Scientist: What surface of the target does this binder cover?

Colleague: A mostly helical face, rich in aromatic and leucine side chains, plus an adjoining strand. The target is a nucleotidyltransferase domain-containing protein from unclassified Candidatus Hadarchaeia, possibly just one domain of it.

Scientist: The target sequence is: MDGNWGTREMELIYGDKLVKEAVERIRKLDEKGKVQFITLYGSLVKSREGKLSDIDIAIYYDADARERFSFRVRAQGRLGGRFDIQIFQDLPTYVKKEIVSGGKVLFYKDYDFLFNVYLGTLREYSDFEKYLNTYYSYLEGVEIEEAR

The starting binder, a nanobody, is: QVQLVESGGGLVQAGGSLRLSCAVSGRTSGIMLMGWFRQAPGKEREFVATIIWSSGETLYADSVKGRFTISRDTAKNMVFLQMNSLKIEDTALYYCAVLALLADDDSEFPRLKAYWGQGTQVTVSS

Co-folded model of the target and the binder:
Amino acid sequence: MDGNWGTREMELIYGDKLVKEAVERIRKLDEKGKVQFITLYGSLVKSREGKLSDIDIAIYYDADARERFSFRVRAQGRLGGRFDIQIFQDLPTYVKKEIVSGGKVLFYKDYDFLFNVYLGTLREYSDFEKYLNTYYSYLEGVEIEEAR
Amino acid sequence: QVQLVESGGGLVQAGGSLRLSCAVSGRTSGIMLMGWFRQAPGKEREFVATIIWSSGETLYADSVKGRFTISRDTAKNMVFLQMNSLKIEDTALYYCAVLALLADDDSEFPRLKAYWGQGTQVTVSS
């Protein structure tokens, strides 16, 4: 469960390896090619504390609600209990915003599709003008690299 | 990873025009949106205009519609703001901003990132 002193970098490397394997397994399950993108969010994205936690993965599966649920169940079963598999379309708006704003994109099939979903998610949250101001300010506060 | 340099600000009389430029360098392949924001003394930074990099689709704040035009030159990685019929209320420090999907140095997985320029001052006098 928890690591030793000095194991933080090893746990980060280990987490990256687990995440890559999970993505490959999800993509193998996707025989019909309906996965549009896969994201990592939650505590592992913020693994500053150096401990392993549940690995939160959200999948955008471009299908109806019944197929989305079936795929979620199959993916969860294949990956096991260290992973929490969710379908992006079925999440509450505040979770979608967390994913878009702070998550890592592990895989995408179509860049324009990903971009449009990301923008659409942010528009759902507030007025469009306010959303742009909030979004730029939020990213600046959380994930800013200095302009030089 | 991405650097922004604004230019074109200055002093102009009400009713006049200015054209702001923003040069983008570094990792430009992940750019999704570019935009202009402004901040007057004692006020919060506010949205002015944005352009979708790939399509050229634009959006404007109501306060500048019909007076300001955002445009881009994808070959030169530049974005512009043509400001006409300037008002005293347009006086502000104008920032160029980029929203891009880019990886951190220590990760192969990209995330959304915002980058800001240093700003260029626009002062409108009566």

Colleague: Numbering is sequential along each chain, not by an antibody scheme. All structures and outcomes here come from computation, not experiment. Each mutant is built on and compared with the reference, the best design so far.

Scientist: Do Thr50→Ile, Arg111→Tyr and Lys113→Arg in the binder improve, impair or maintain binding?

Colleague: They likely impair it. Ile50 gains packing against target Phe128 and Leu132, while Arg113 only grazes the target. The binder's new Tyr111 still meets target Lys104 but cannot form arginine's salt bridge to target Glu143. That loss may outweigh the gain, though no swap is isolated. The start remains the reference.

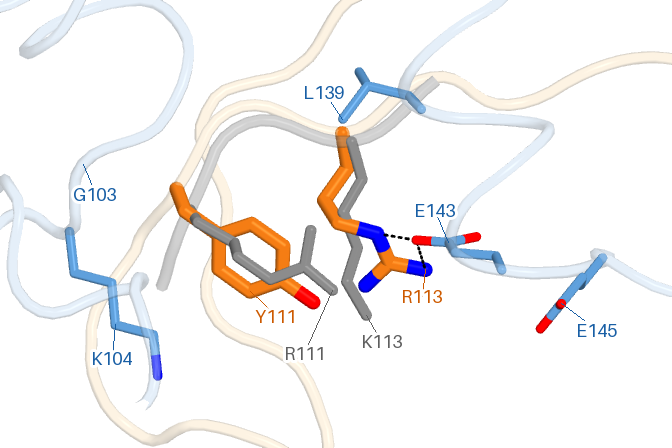
Arg111→Tyr and Lys113→Arg near target Lys104, Leu139 and Glu143, with old side chains gray, new ones orange and target residues blue. Each close-up shows one of several predicted models, with close polar atoms joined by dashes; only those that persist from model to model count as bonds in the text.

Scientist: What do Leu33→His and Ala97→Leu do to the interaction?

Colleague: They are predicted to loosen it greatly. In the reference, Leu33 rests against target Phe115, and Ala97 against target Tyr136. The mutant has no reliable pose, so I can only infer that histidine is too polar there, or leucine too bulky.

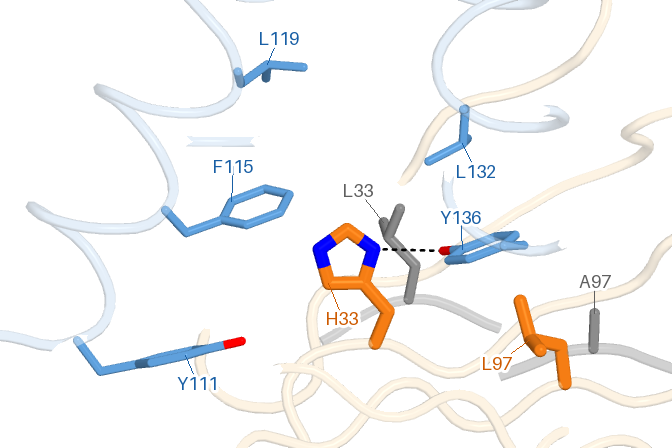
Leu33→His and Ala97→Leu with target Phe115, Leu132 and Tyr136.

Scientist: How would Met32→Val and Ala97→Met change engagement?

Colleague: They weaken it sharply in the prediction. Met32 originally lies against target Phe115, but this mutant cannot be placed with confidence. Both mutants that enlarge Ala97 fare badly, hinting at little room beside target Tyr136, although each carries another swap.

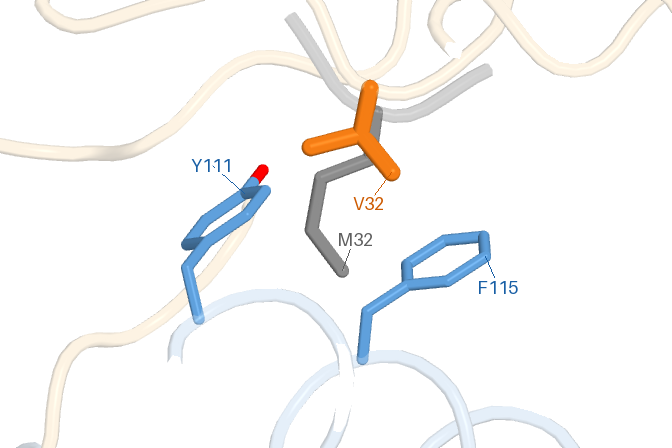
Met32→Val, laid onto the earlier design's pose, with target Tyr111 and Phe115.

Scientist: Gly35→Asp with Glu108→Asp: good idea or bad idea?

Colleague: Bad idea; predicted binding drops steeply. In the reference, Glu108 forms a salt bridge with target Lys20, and Gly35 makes no lasting contact. No dependable pose emerges. Shortening the acid could break the bridge, or a charge at position 35 could disturb the nanobody itself.

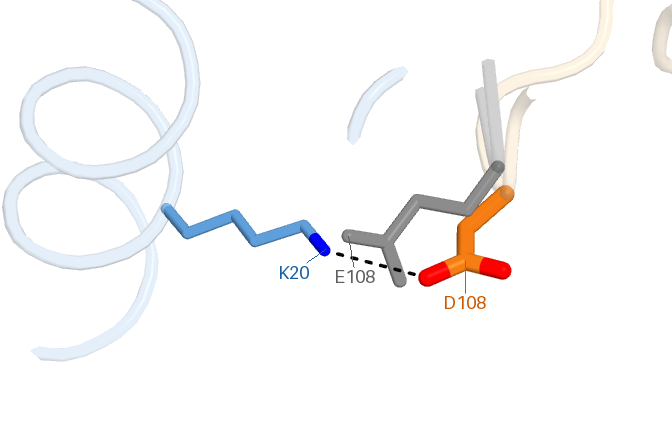
Glu108→Asp with target Lys20.

Scientist: Would Ser54→Arg, Leu59→Ile and Pro110→Leu count as affinity-maturing?

Colleague: Yes, predicted affinity rises. Ser54 only brushes target Asp112, whereas Arg54 forms a salt bridge with it and leans on target Phe115. Leu110, in CDR3, keeps proline's backbone hydrogen bond to target Val105 and adds nonpolar contact with target Val105, Tyr108 and Tyr111. Position 59 meets target Phe128 either way. The credit cannot be divided, and all three enter the new reference.

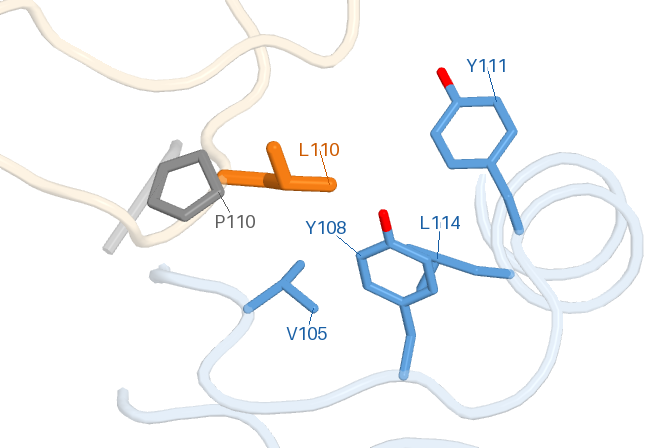
Pro110→Leu with target Val105, Tyr108 and Tyr111.

Scientist: What is your estimate for Met32→Ile with Leu110→Gln?

Colleague: They likely impair binding. In this reference Met32 spans target Phe115, Tyr118 and Leu119, but the shorter, branched isoleucine reaches only Phe115. Polar Gln110 keeps the backbone hydrogen bond and loses leucine's packing. Either loss could matter.

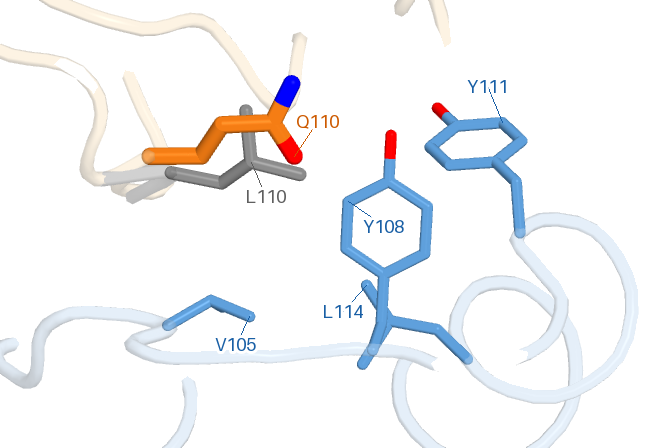
Leu110→Gln with target Val105, Tyr108 and Tyr111.

Scientist: How do Leu99→Gln and Leu112→Ser alter the interaction?

Colleague: The modelled interaction is diminished. Gln99 trades leucine's contacts with target Tyr135 and Tyr136 for target Leu122. Ser112 also lets go of target Tyr135, instead touching target Tyr118 and hydrogen-bonding to the backbone of target Val100. These polar replacements apparently cannot repay the lost leucine packing.

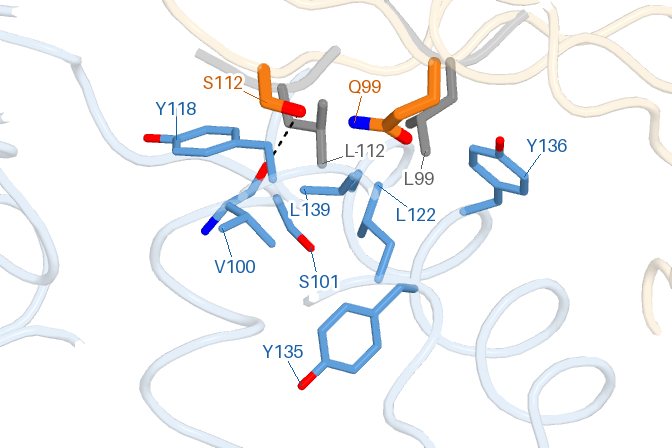
Leu112→Ser and Leu99→Gln with target Val100, Tyr118, Tyr135 and Tyr136.

Scientist: What do Arg54→Tyr and Glu108→Tyr do to the interaction?

Colleague: They are expected to loosen it. Tyr54 still lies against target Phe115, but the salt bridges from Arg54 to target Asp112 and from Glu108 to target Lys20 both vanish. Neutral rings cannot replace those charge pairs, which probably explains the drop.

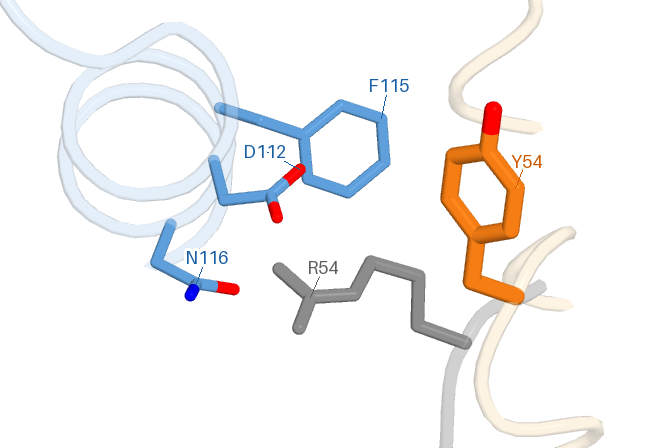
Arg54→Tyr with target Asp112 and Phe115.

Scientist: How would Ala103→Ser and Lys113→Arg change engagement?

Colleague: They strengthen predicted engagement, and this mutant becomes the reference. The contacts do not explain why: Lys113 merely skims target Leu139, and Ala103, Ser103 and Arg113 make no consistent contact.

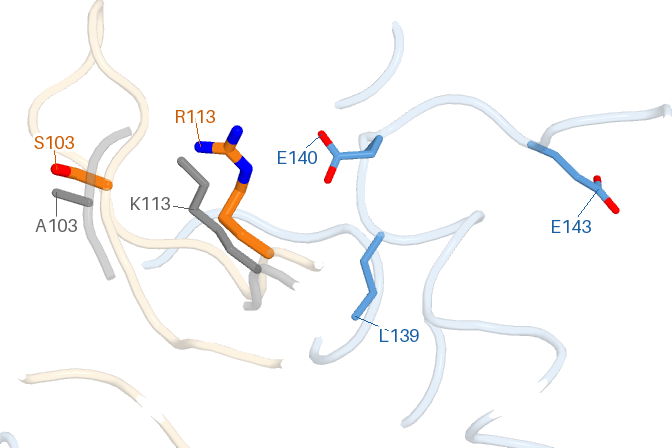
Lys113→Arg and Ala103→Ser with target Leu139, Glu140 and Glu143.

Scientist: Ile59→Leu with Glu108→Asp: good or bad for binding?

Colleague: Bad; computed binding drops. Either side chain at position 59 meets target Phe128, but Asp108 loses the salt bridge to target Lys20. Being one carbon shorter than glutamate, it plausibly falls short, though the other swap may contribute.

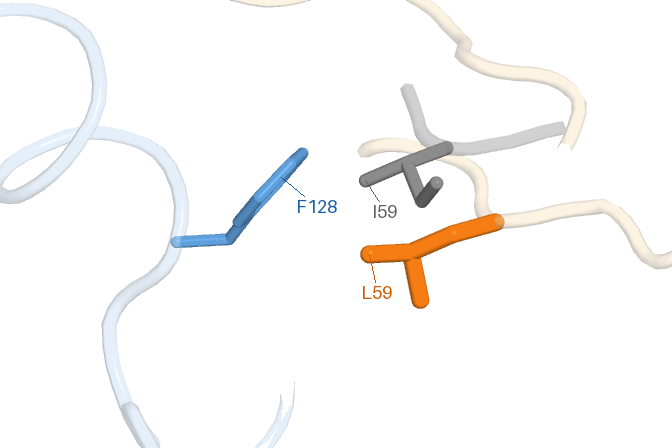
Ile59→Leu with target Phe128.

Scientist: Would Asp106→His with Leu112→Tyr mature affinity?

Colleague: No, predicted affinity erodes severely. Asp106 has no stable target partner, while Leu112 now nestles among target Val100, Leu122 and Leu139. Tyrosine may be too large for that space, but there is no trustworthy pose to confirm it.

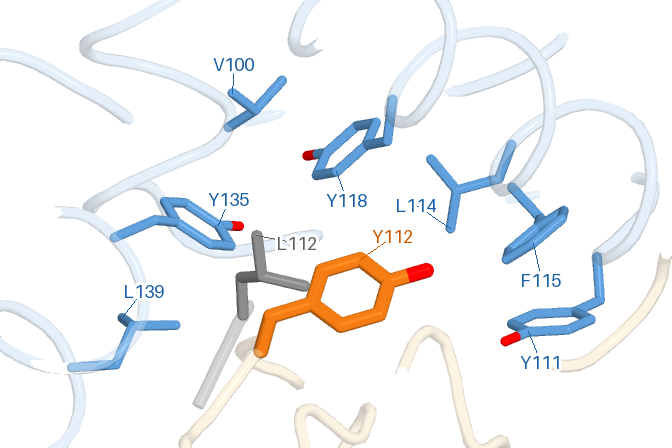
Leu112→Tyr with target Val100, Tyr118, Tyr135 and Leu139.

Scientist: How do Ser29→Trp and Leu33→Phe alter the interaction?

Colleague: The predicted interaction is enhanced. In the reference, both CDR1 residues make only glancing contact. Trp29 now lies against target Tyr111, and Phe33 against target Leu119, Phe128 and Leu132. The larger rings seem to reach hydrophobic surface that was poorly covered. Both join the reference.

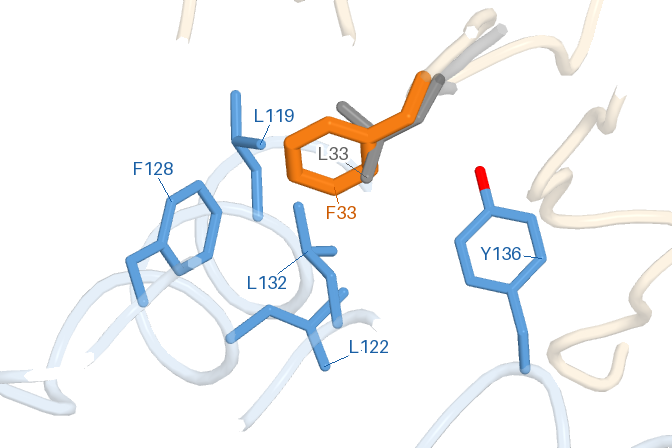
Leu33→Phe with target Leu119, Phe128 and Leu132.

Scientist: Do Leu101→Lys and Leu110→Phe improve, impair or maintain binding?

Colleague: They likely impair it greatly. Leu101 sits among target Tyr111, Leu114, Phe115 and Tyr118, with a backbone hydrogen bond to that Tyr111. Lys101 holds none of these, Phe110 also loses target Tyr111, and the binder's pose changes. A charge probably suits this hydrophobic patch poorly.

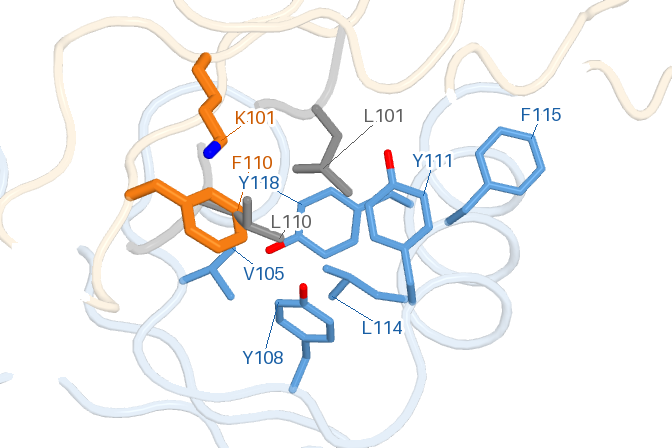
Leu110→Phe and Leu101→Lys with target Val105, Tyr111, Leu114 and Tyr118.

Scientist: What do Gly30→Asn and Leu101→Met do to the interaction?

Colleague: They loosen it in the prediction. Met101 loses target Phe115 and the backbone hydrogen bond to target Tyr111. Asn30 settles against that tyrosine, which glycine hardly reaches, while binder Trp29 loses contact with it. The two neighbours may compete for one ring.

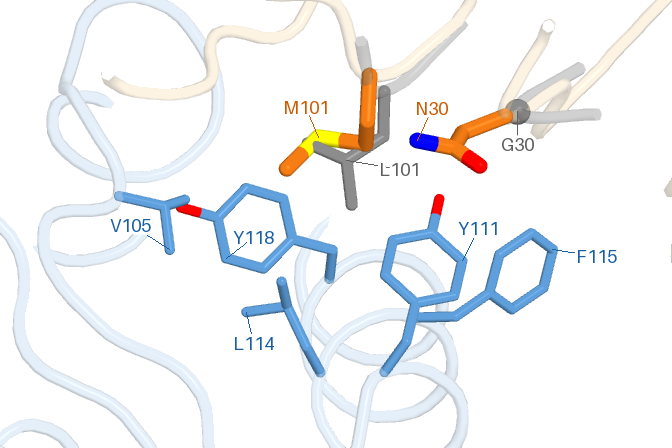
Leu101→Met and Gly30→Asn with target Tyr111, Leu114, Phe115 and Tyr118.

Scientist: How would Gly30→Met and Leu110→Trp change engagement?

Colleague: They weaken modelled engagement greatly. Met30 reaches target Tyr108 and Tyr111, but that Tyr111 loses its packing with binder positions 29 and 110 and its hydrogen bond with binder Leu101. Trp110 retains target Val105 and Tyr108. Crowding is a plausible cause.

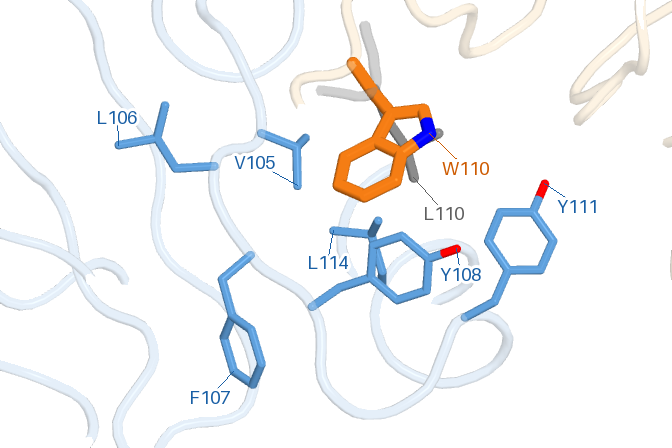
Leu110→Trp with target Val105, Tyr108 and Tyr111.

Scientist: Leu101→Met with Tyr115→Lys: good idea or bad idea?

Colleague: Bad idea; predicted binding falls a long way. Met101 again gives up target Phe115 and the backbone hydrogen bond. Other losses include the salt bridge from binder Arg45 to target Glu140. Binder position 115 has no steady contact before or after, so any effect from it is presumably indirect.

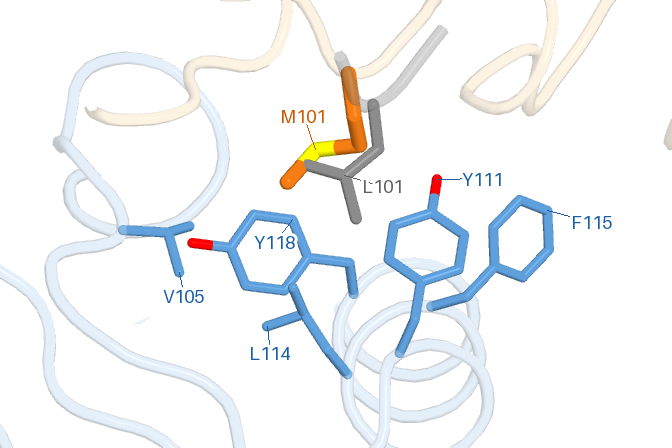
Leu101→Met with target Tyr111, Leu114, Phe115 and Tyr118.

Scientist: Would Gly30→Arg, Met32→Phe and Ile52→Thr be affinity-maturing?

Colleague: No, expected affinity erodes sharply. Phe32 loses methionine's contact with target Leu119, and Thr52 loses isoleucine's with target Arg123. Arg30 meets target Tyr111, which parts from binder Trp29 and loses its hydrogen bond with binder Leu101. Any of the three could contribute.

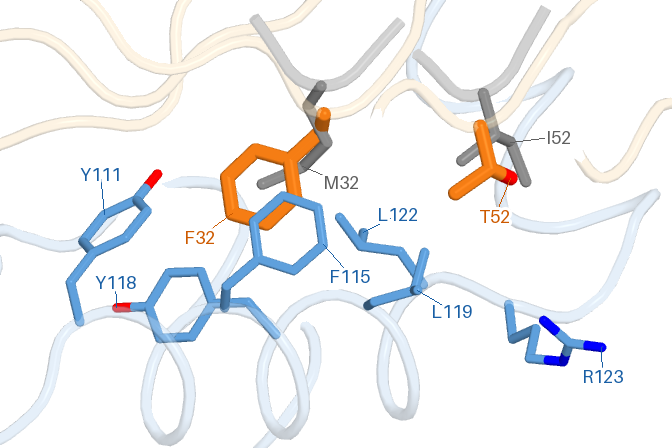
Met32→Phe and Ile52→Thr with target Phe115, Tyr118, Leu119 and Arg123.

Scientist: How do Arg54→Lys, Arg111→Gly and Tyr115→Phe alter the interaction?

Colleague: The computed interaction is diminished. Lys54 preserves the salt bridge to target Asp112 but not the contact with target Phe115, suggesting that arginine's flat end offers more than charge. Gly111 sheds only faint contacts, and binder position 115 still has no regular partner.

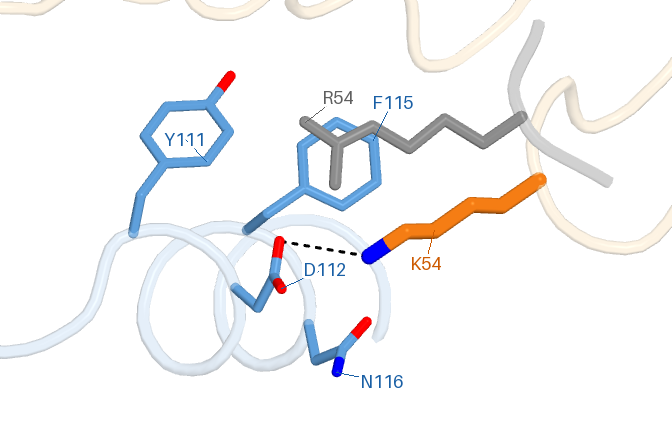
Arg54→Lys with target Asp112 and Phe115.

Scientist: Which design comes out best overall?

Colleague: The one carrying Ser29→Trp, Leu33→Phe, Ser54→Arg, Leu59→Ile, Ala103→Ser, Pro110→Leu and Lys113→Arg. It is predicted to bind far better than the start, with moderate confidence in its interface.

Its sequence is: QVQLVESGGGLVQAGGSLRLSCAVSGRTWGIMFMGWFRQAPGKEREFVATIIWRSGETIYADSVKGRFTISRDTAKNMVFLQMNSLKIEDTALYYCAVLALLSDDDSEFLRLRAYWGQGTQVTVSS

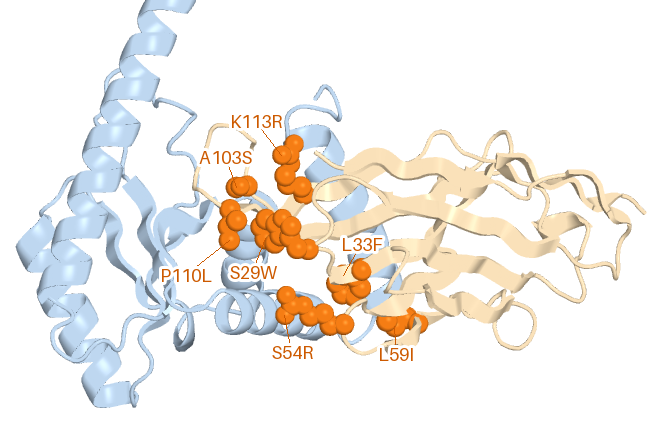
The whole final complex, with the target pale blue, the binder pale orange and side chains that differ from the start as orange spheres.

Scientist: So what does this target want from a binder?

Colleague: The predictions favor well-fitted hydrophobic side chains, though with swaps always grouped, each preference is an inference. Around target Tyr111, they favor binder Trp29, Leu101 and Leu110, with Gly30 left small. Along the helices, binder Met32 covers target Phe115, Tyr118 and Leu119, while binder Phe33 extends to target Phe128 and Leu132. Binder Phe37, Ala97, Leu99 and Trp116 gather around target Tyr136.

They also favor matched charges: binder Arg54 with target Asp112, and binder Arg45 with target Glu140. Mutants replacing binder Glu108 all fare worse, although its bridge to target Lys20 is absent from the final model.

They disfavor polar replacements for binder leucines 99, 101, 110 and 112, methionine at 101, and added bulk at 30 and 97. Aromatic rings look useful where the binder only skims a hydrophobic surface, as at 29 and 33, and are best avoided where leucine already fits, as at 110 and 112.